The binder, an antibody Fv, covered a surface of a bacterial glutaredoxin-like protein where several loops meet the edges of helices and strands. All structures, contacts and changes in binding were obtained by computing and scoring predicted interfaces, not by measurement.

Target sequence: MKPIALFTLPNCKWCKEVIFYLKSKNLKYNLIDLSKNKQALIDCQKHCSGAPVLLIGNKWICGFDKNKINKELGIK

Starting design: VH: EVKLLESGGGLVQPGGSLKLSCAASGFTFSDSLMNWVRQAPGKGLEWIGEISDDGKHINYTPSLKDKFIISRDNAKNTLYLQMIKVRSEDTALYYCVRDPGKPYSDVSWGQGTLVTVSA VL: QAVVTQESALTTSPGETVTLTCRSSTGAVTTSNGANWVQEKPDHLFTGLIGGTSYRAPGVPARFSGSLIGDKAALTITGAQTEDEAIYFCALYFFGGPVFGGGTKLTVL

Predicted complex (target, then binder):
Amino acid sequence: MKPIALFTLPNCKWCKEVIFYLKSKNLKYNLIDLSKNKQALIDCQKHCSGAPVLLIGNKWICGFDKNKINKELGIK
Amino acid sequence: EVKLLESGGGLVQPGGSLKLSCAASGFTFSDSLMNWVRQAPGKGLEWIGEISDDGKHINYTPSLKDKFIISRDNAKNTLYLQMIKVRSEDTALYYCVRDPGKPYSDVSWGQGTLVTVSA
Amino acid sequence: QAVVTQESALTTSPGETVTLTCRSSTGAVTTSNGANWVQEKPDHLFTGLIGGTSYRAPGVPARFSGSLIGDKAALTITGAQTEDEAIYFCALYFFGGPVFGGGTKLTVL
């Protein structure tokens, strides 16, 4: 199983939807709050312009992109 | 029907302070992320900041932090904007904006309240 | 900080399809930028049209739609009407919060 990191902000519009989706698929993930982790925010800003951000294995995914998420996880 | 009614605008001298209010009705206020936005005369829109539904997370445009304090009273269905040491460039219409924090929900705007900063 | 860019002005005619765009200085617009579209009519009357890139607010006419086209967010008016003459702002959400574009003045002749 590829590791999943989910990067969020407290006022993120799509973050609750991503969390709901991952939980509905019984997927484990590490939640990182960008408001409390400056280095994680810097790393996310290298790849994306807003939250949520997912890192699945070595692939950065910007936003709730269900097609890209499913592709990286082998979900149909 | 969602209603947002700003008040408390008016004439204020440079260096003064002013507290704006936004009375909300027609939705569950305590479930909605709320925003303040302003429009200076002849200018576009400038986001001031946001406050989470429970009031625990407040985020501002970086250049405007320390100039404004956003707060809310969920028991009174009211959003507030405290303006501190106002300057002439703070002259604008100030809007209360409801954003419920979900992509499926509509974003609602109030009618605005005018703040004029003049000696 | 991010800059959000819109056409300054567009002209269309009743019945035509017109597309307004919203570009980010940071790169491609994605759903994480949660594009919002707002209509301004006189006197400073703001009506939310589209949230979350593509979700039309209740009561907004079906001729308004939101999408991502290429690297931009887009507002499309299919069959423009004279009452659609207005200023249209987009907002894109970044890590530091939303940033508004400069607005597009739409003229319907």

Binder residues carry H: for the heavy chain or L: for the light chain and are numbered sequentially along each; target residues have no prefix. Initially, the heavy chain met Pro10, Asn11, Lys13 and Trp14, while the light chain also reached Ser49 and the largely nonpolar patch beside it. Each round mutated the best design so far, the incumbent.

## Round 1

Following H:Leu33 to Phe, H:Asn59 to Phe, H:Gly101 to Arg and L:Gly34 to Asn, the binder was predicted to bind about as tightly as the incumbent, which was retained. H:Phe33 kept the Asn11 contact, H:Phe59 reached Pro10 and Asn11, H:Arg101 hydrogen-bonded to the Asn11 backbone, and L:Asn34 met Lys13. Losing H:Glu50 packing against Asn11 and the L:Thr31 backbone bond to Trp14 may have offset these gains.

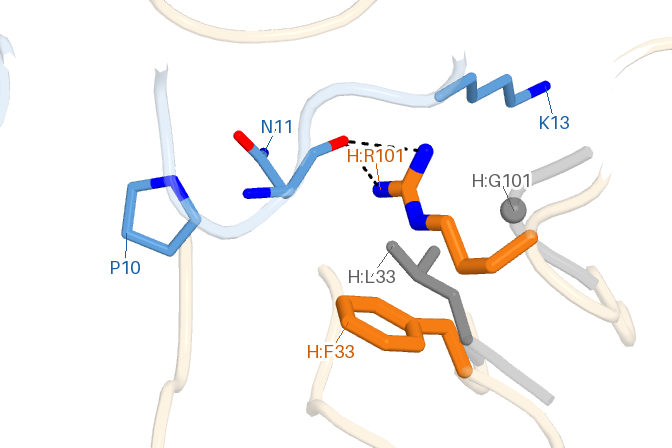
H:Gly101 to Arg and H:Leu33 to Phe near Pro10, Asn11 and Lys13, with old side chains gray, new ones orange and target residues blue. Throughout, dashed lines are the polar contacts of just the one model drawn; the discussion ignores those that don't recur across predictions.

## Round 2

For the binder carrying H:Asn59 to Asp, H:Gly101 to Gln, H:Pro103 to Val and L:Ser32 to Gln, modelled association was strongly disfavored relative to the incumbent. H:Gln101 gained a hydrogen bond to Lys16 and H:Val103 added Lys13 packing, but L:Gln32 left Gly50 and Ala51 for Gly63. The hydrogen bond from H:Glu50 to Asn11 also disappeared, a possible cost that could not be traced to one mutation.

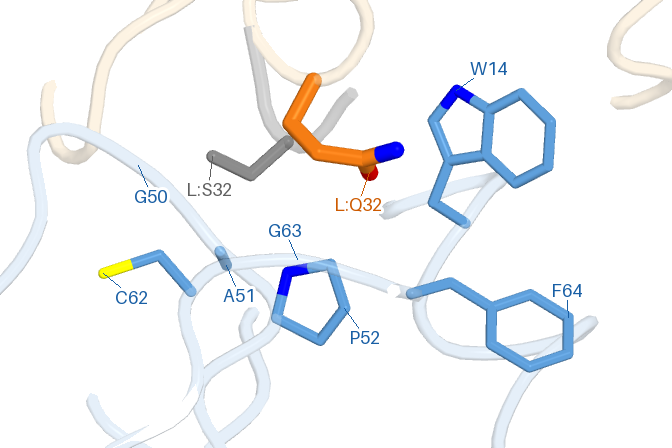
L:Ser32 to Gln near Trp14, Gly50, Ala51 and Gly63.

## Round 3

The binder with L:Phe94 to Trp was a much weaker predicted hit than the incumbent. Both rings lay against Ser49 from CDR-L3, so the contacts did not explain the loss.

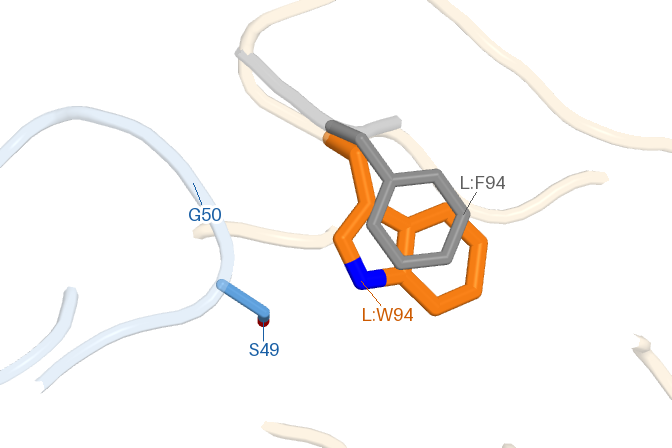
L:Phe94 to Trp beside Ser49 and Gly50.

## Round 4

Together, H:His57 to Asp, H:Pro103 to Asn, L:Thr31 to Glu and L:Phe94 to Leu greatly impaired computed binding. The two heavy-chain positions gave up their packing against Pro10 and Trp14, while L:Glu31 and L:Leu94 preserved their predecessors' contacts. The binder shifted, gaining some CDR-L1 contacts but separating L:Phe95 from Leu9. Replacing rings with short polar side chains may have removed useful packing.

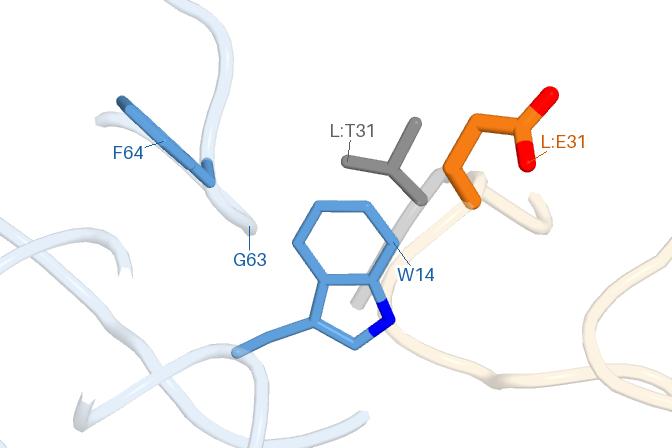
L:Thr31 to Glu near Trp14, Gly63 and Phe64.

## Round 5

The prediction for L:Gly34 to Lys was probably no real difference in affinity, and the incumbent stayed. Where glycine had only grazed Trp14, this CDR-L1 lysine rested against it and hydrogen-bonded to the Ala51 backbone. In an apparent trade, L:Thr31 lost its bond to Trp14 and L:Tyr93 its packing against Lys13.

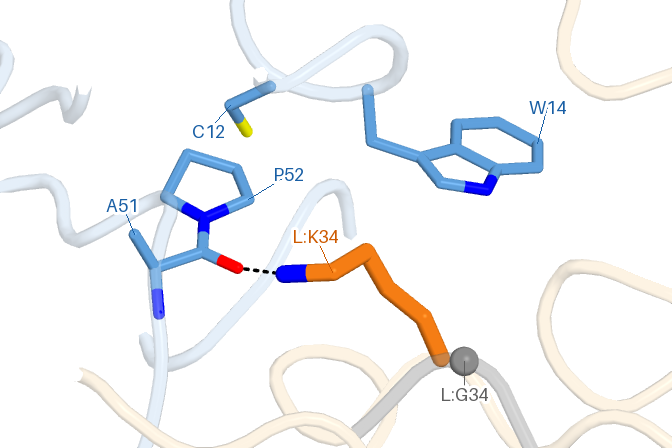
L:Gly34 to Lys near Cys12, Trp14, Ala51 and Pro52.

## Round 6

Following L:Phe95 to Ile, the binder was expected to bind less tightly than the incumbent. This CDR-L3 phenylalanine had nestled among Leu9, Leu34, Leu41, Cys44, Gln45, Cys48, Ser49, Gly50, Ala51 and Val53. Isoleucine kept the backbone-to-backbone hydrogen bond with Ser49 but lost Leu34, Cys48, Ala51 and Val53. A smaller, branched side chain apparently filled this pocket less well than a flat ring.

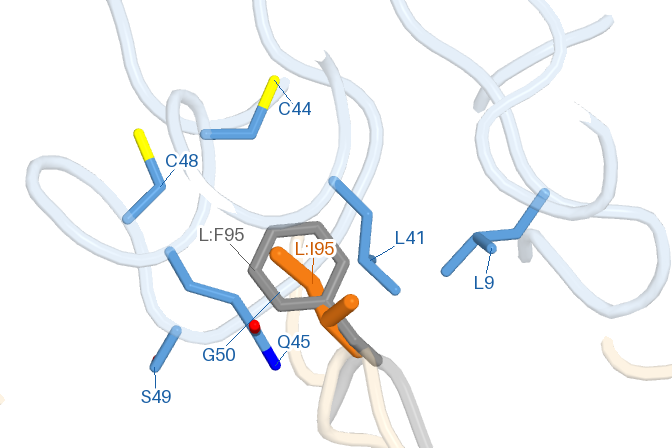
L:Phe95 to Ile among Leu9, Leu41, Cys44 and Ser49.

## Round 7

With L:Thr30 to Ile, L:Asn36 to Pro, L:Tyr55 to Asp and L:Phe95 to Ile, predicted association was disfavored relative to the incumbent. L:Ile30 gained packing against Cys62, while L:Pro36 and L:Asp55 made no lasting target contact. L:Ile95 again reached only part of the pocket, which probably contributed, given its effect alone in round 6.

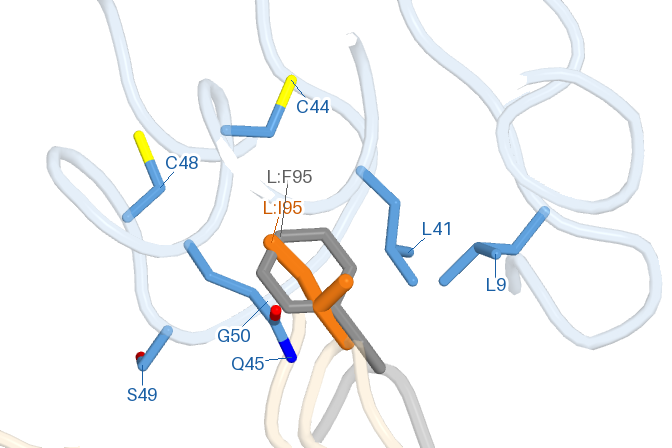
L:Phe95 to Ile near Leu41, Gln45, Cys48 and Gly50.

## Round 8

The binder with H:His57 to Trp was modelled as a hit comparable to the incumbent and was not carried forward. The larger CDR-H2 ring kept Pro10 and added Asn11, but the L:Thr31 backbone bond to Trp14 was lost, perhaps cancelling the benefit.

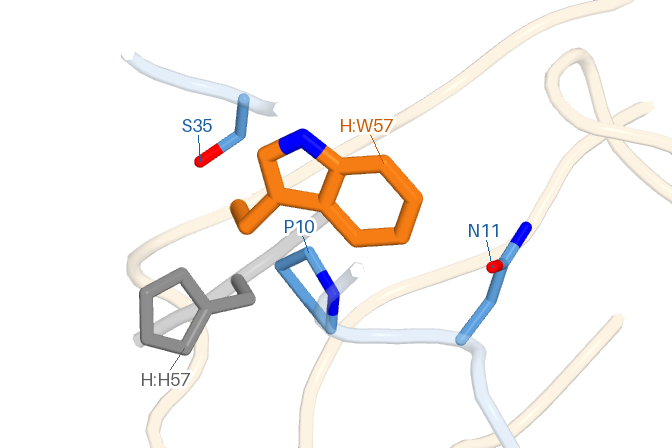
H:His57 to Trp near Pro10, Asn11 and Ser35.

## Round 9

Combining H:Ser52 to Ala, L:Thr30 to Phe, L:Thr31 to His and L:Phe95 to Trp impaired predicted binding. L:Trp95 retained all the pocket contacts and added hydrogen bonds to the Cys48 and Ser49 backbones. L:Phe30 reached Cys62, L:His31 kept the backbone bond to Trp14, and H:Ala52 remained marginal. These contacts did not account for the decline, and no mutation could be singled out.

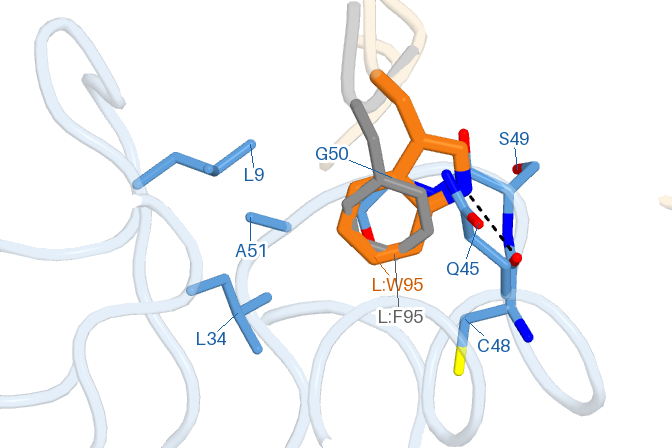
L:Phe95 to Trp among Leu9, Leu34, Cys48 and Ser49.

## Round 10

For L:Thr30 to Met, the computation indicated a probable gain in affinity, and the variant became the incumbent. Threonine in CDR-L1 had scarcely reached Cys62, on a target strand, whereas methionine settled against it. A long, flexible, nonpolar side chain plausibly suited the cysteine. Nearby, L:Thr26 gained packing against Ser49 and L:Ser32 lost it against Gly50.

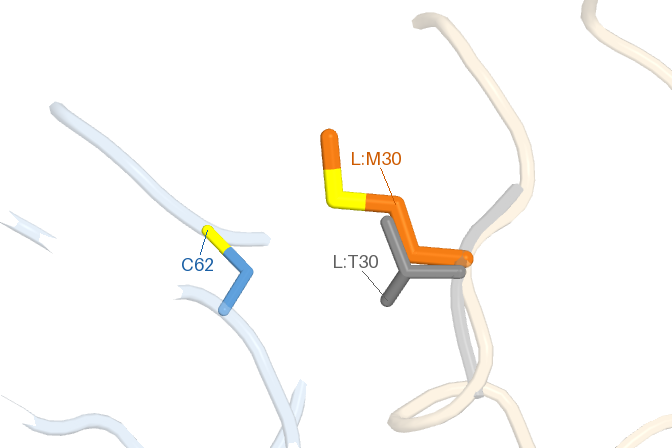
L:Thr30 to Met beside Cys62.

## Round 11

Following H:Lys102 to Glu, L:Met30 to Val, L:Phe94 to His and L:Phe95 to Leu, the binder was predicted to bind far less tightly than the incumbent. H:Glu102 formed a salt bridge with Lys16. However, L:Val30 fell short of Cys62, L:His94 only brushed Ser49, and L:Leu95 lost Leu9, Leu34, Cys48 and Val53. The lost packing probably outweighed the new charge pair.

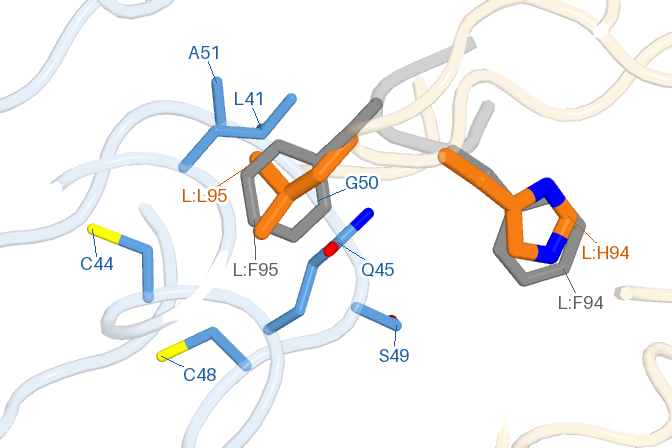
L:Phe95 to Leu and L:Phe94 to His near Leu41, Cys44 and Ser49.

## Round 12

For the binder carrying H:His57 to Arg, H:Tyr104 to Phe, L:Ser32 to Gln and L:Phe95 to Asn, computed association was heavily disfavored relative to the incumbent. The variant could not be placed reliably, leaving its contacts unknown. Previously, H:His57 had met Pro10 and H:Tyr104 had met Trp14. Putting a small polar amide in place of the pocket-filling ring was one plausible cause.

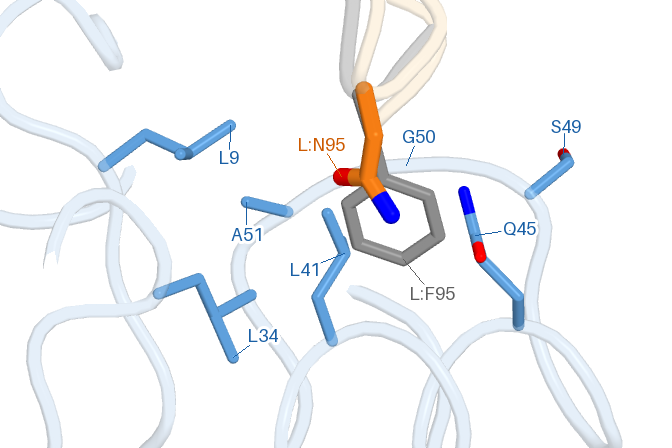
L:Phe95 to Asn, overlaid on the incumbent's pose, near Leu9, Leu34 and Leu41.

## Round 13

The binder with H:Glu50 to Tyr was a far weaker predicted hit than the incumbent. The CDR-H2 glutamate had both touched and hydrogen-bonded to Asn11, while tyrosine found no stable partner. H:His57 picked up Lys36 and L:Thr26 lost Ser49. The bulky phenol seemingly could not replace a carboxylate paired with the Asn11 amide.

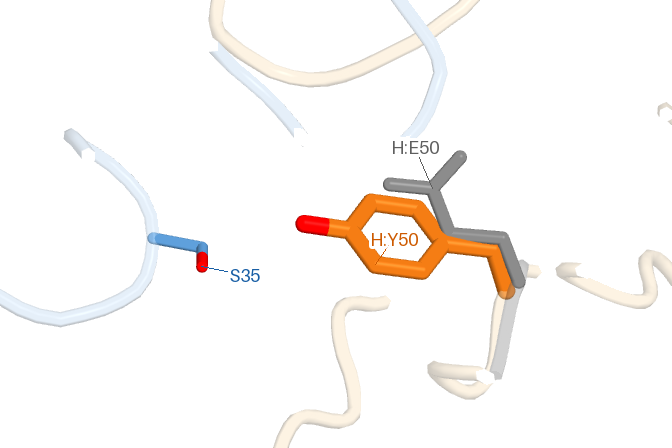
H:Glu50 to Tyr near Ser35, with the old binder overlaid on the new pose.

## Round 14

Together, H:Gly101 to Met, H:Pro103 to Asp, L:Thr31 to Glu and L:Asn33 to His improved modelled binding, and all four entered the incumbent. In CDR-H3, H:Asp103 exchanged proline's packing against Lys13, Trp14 and Glu17 for a backbone hydrogen bond to Lys13, while H:Met101 made only glancing contacts. L:Glu31 restored the backbone bond to Trp14, and L:His33 kept the bond to Ser49. Elsewhere, H:Tyr104 gained Lys13 and L:Ser32 gained Trp14, although L:Phe95 lost Leu9. Added negative charge may have suited this lysine-bearing helix, but no mutation was tested alone, and L:Glu31 had also appeared in the round 4 loss.

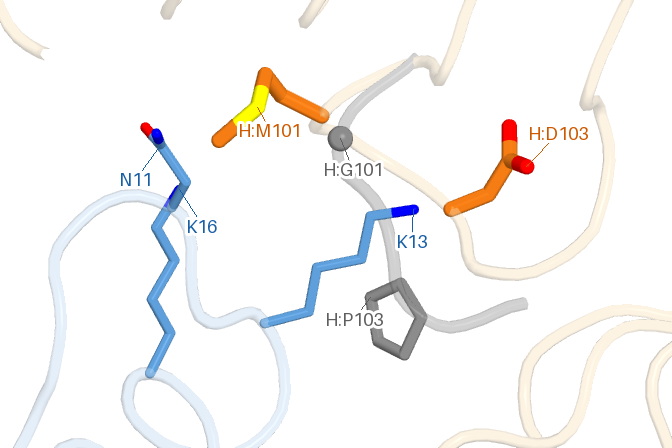
H:Pro103 to Asp and H:Gly101 to Met near Asn11, Lys13 and Lys16, with the old binder overlaid on the new pose.

## Round 15

The prediction for H:Met101 to Tyr, H:Asp103 to Glu, L:Gly34 to Met and L:Phe94 to Tyr was probably a large loss in affinity. H:Tyr101 hydrogen-bonded to Asn11 and L:Met34 lay against Lys13 and Trp14, but H:Glu103 lost the backbone bond to Lys13 and L:Ser32 lost Trp14. L:Tyr94 still met Ser49, although round 3 suggested that extra bulk there could be costly.

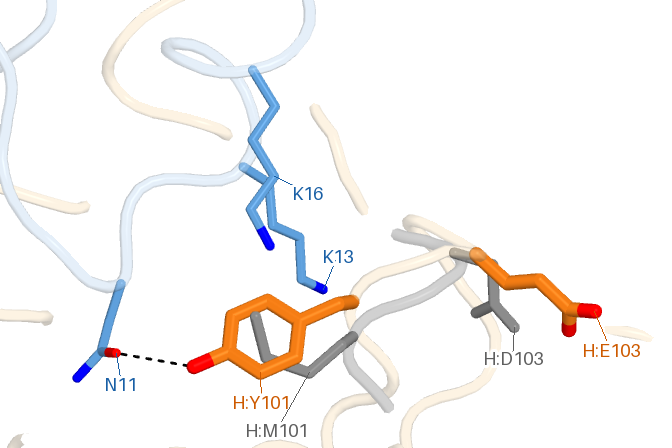
H:Met101 to Tyr and H:Asp103 to Glu near Asn11, Lys13 and Lys16.

## Round 16

Following L:Tyr93 to Arg, the binder was predicted to bind more tightly and became the incumbent. This CDR-L3 tyrosine, initially bonded to Lys13, no longer had a consistent target contact. Arginine hydrogen-bonded to the Asn11 backbone, and L:Phe95 regained Leu9. Its long side chain probably brought a hydrogen-bond donor within reach of the backbone carbonyl.

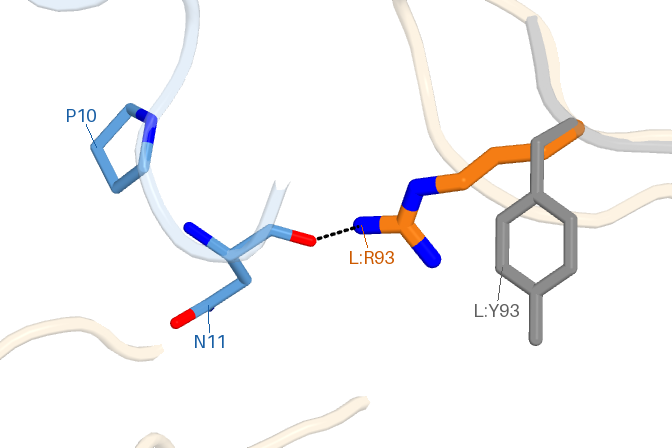
L:Tyr93 to Arg beside Pro10 and Asn11.

## Round 17

For the binder carrying L:Phe95 to Leu, modelled association was strongly disfavored relative to the incumbent. Leucine kept the backbone bond with Ser49 but lost Leu9, Leu34, Leu41 and Cys48. H:Glu50 also released Asn11, and H:His57 released Pro10, suggesting that underfilling the pocket loosened the heavy chain's hold as well.

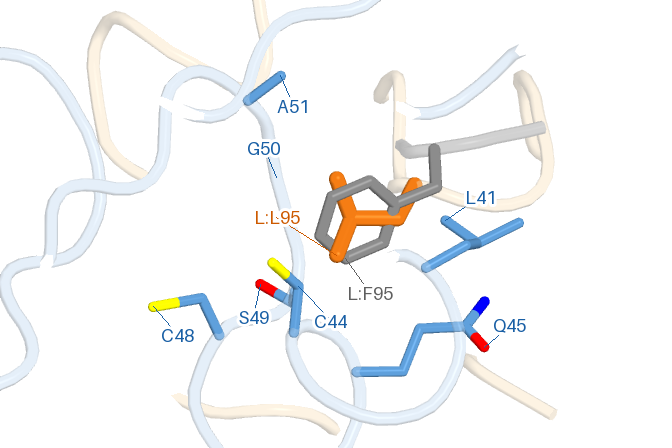
L:Phe95 to Leu among Leu41, Cys44, Cys48 and Ser49.

## The final design

The round 16 incumbent was the best overall, with a confidently modelled interface and far better predicted binding than the start. It carried H:Gly101 to Met, H:Pro103 to Asp, L:Thr30 to Met, L:Thr31 to Glu, L:Asn33 to His and L:Tyr93 to Arg.

Final sequence: VH: EVKLLESGGGLVQPGGSLKLSCAASGFTFSDSLMNWVRQAPGKGLEWIGEISDDGKHINYTPSLKDKFIISRDNAKNTLYLQMIKVRSEDTALYYCVRDPMKDYSDVSWGQGTLVTVSA VL: QAVVTQESALTTSPGETVTLTCRSSTGAVMESHGANWVQEKPDHLFTGLIGGTSYRAPGVPARFSGSLIGDKAALTITGAQTEDEAIYFCALRFFGGPVFGGGTKLTVL

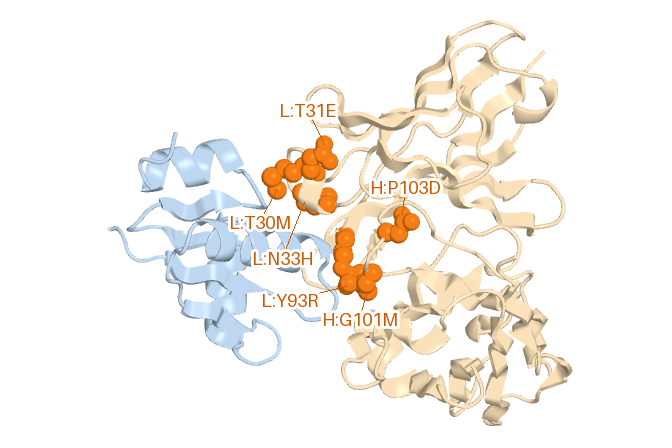
The final complex, with the target pale blue, the binder pale orange and side chains that differ from the start as orange spheres.

## What the target wanted

The predictions favored phenylalanine at L:95, filling the pocket lined by Leu9, Leu34, Leu41 and Val53 while its backbone paired with Ser49. Beside it, they favored L:Phe94 against Ser49 and a long nonpolar side chain, L:Met30, against Cys62. Asn11 was best served by polar partners: a carboxylate at H:50 and a long donor, L:Arg93. Along the Lys13 and Trp14 helix, the preferred design kept the H:Asp99 salt bridge to Lys13, which was never varied, and made backbone bonds through H:Asp103 and L:Glu31, supported only as a set with H:Met101 and L:His33.

The predictions disfavored smaller aliphatic side chains at L:95, tryptophan at L:94 and tyrosine at H:50. Extra contacts from larger residues at L:34 or H:57 brought no predicted gain when existing ones were lost in exchange.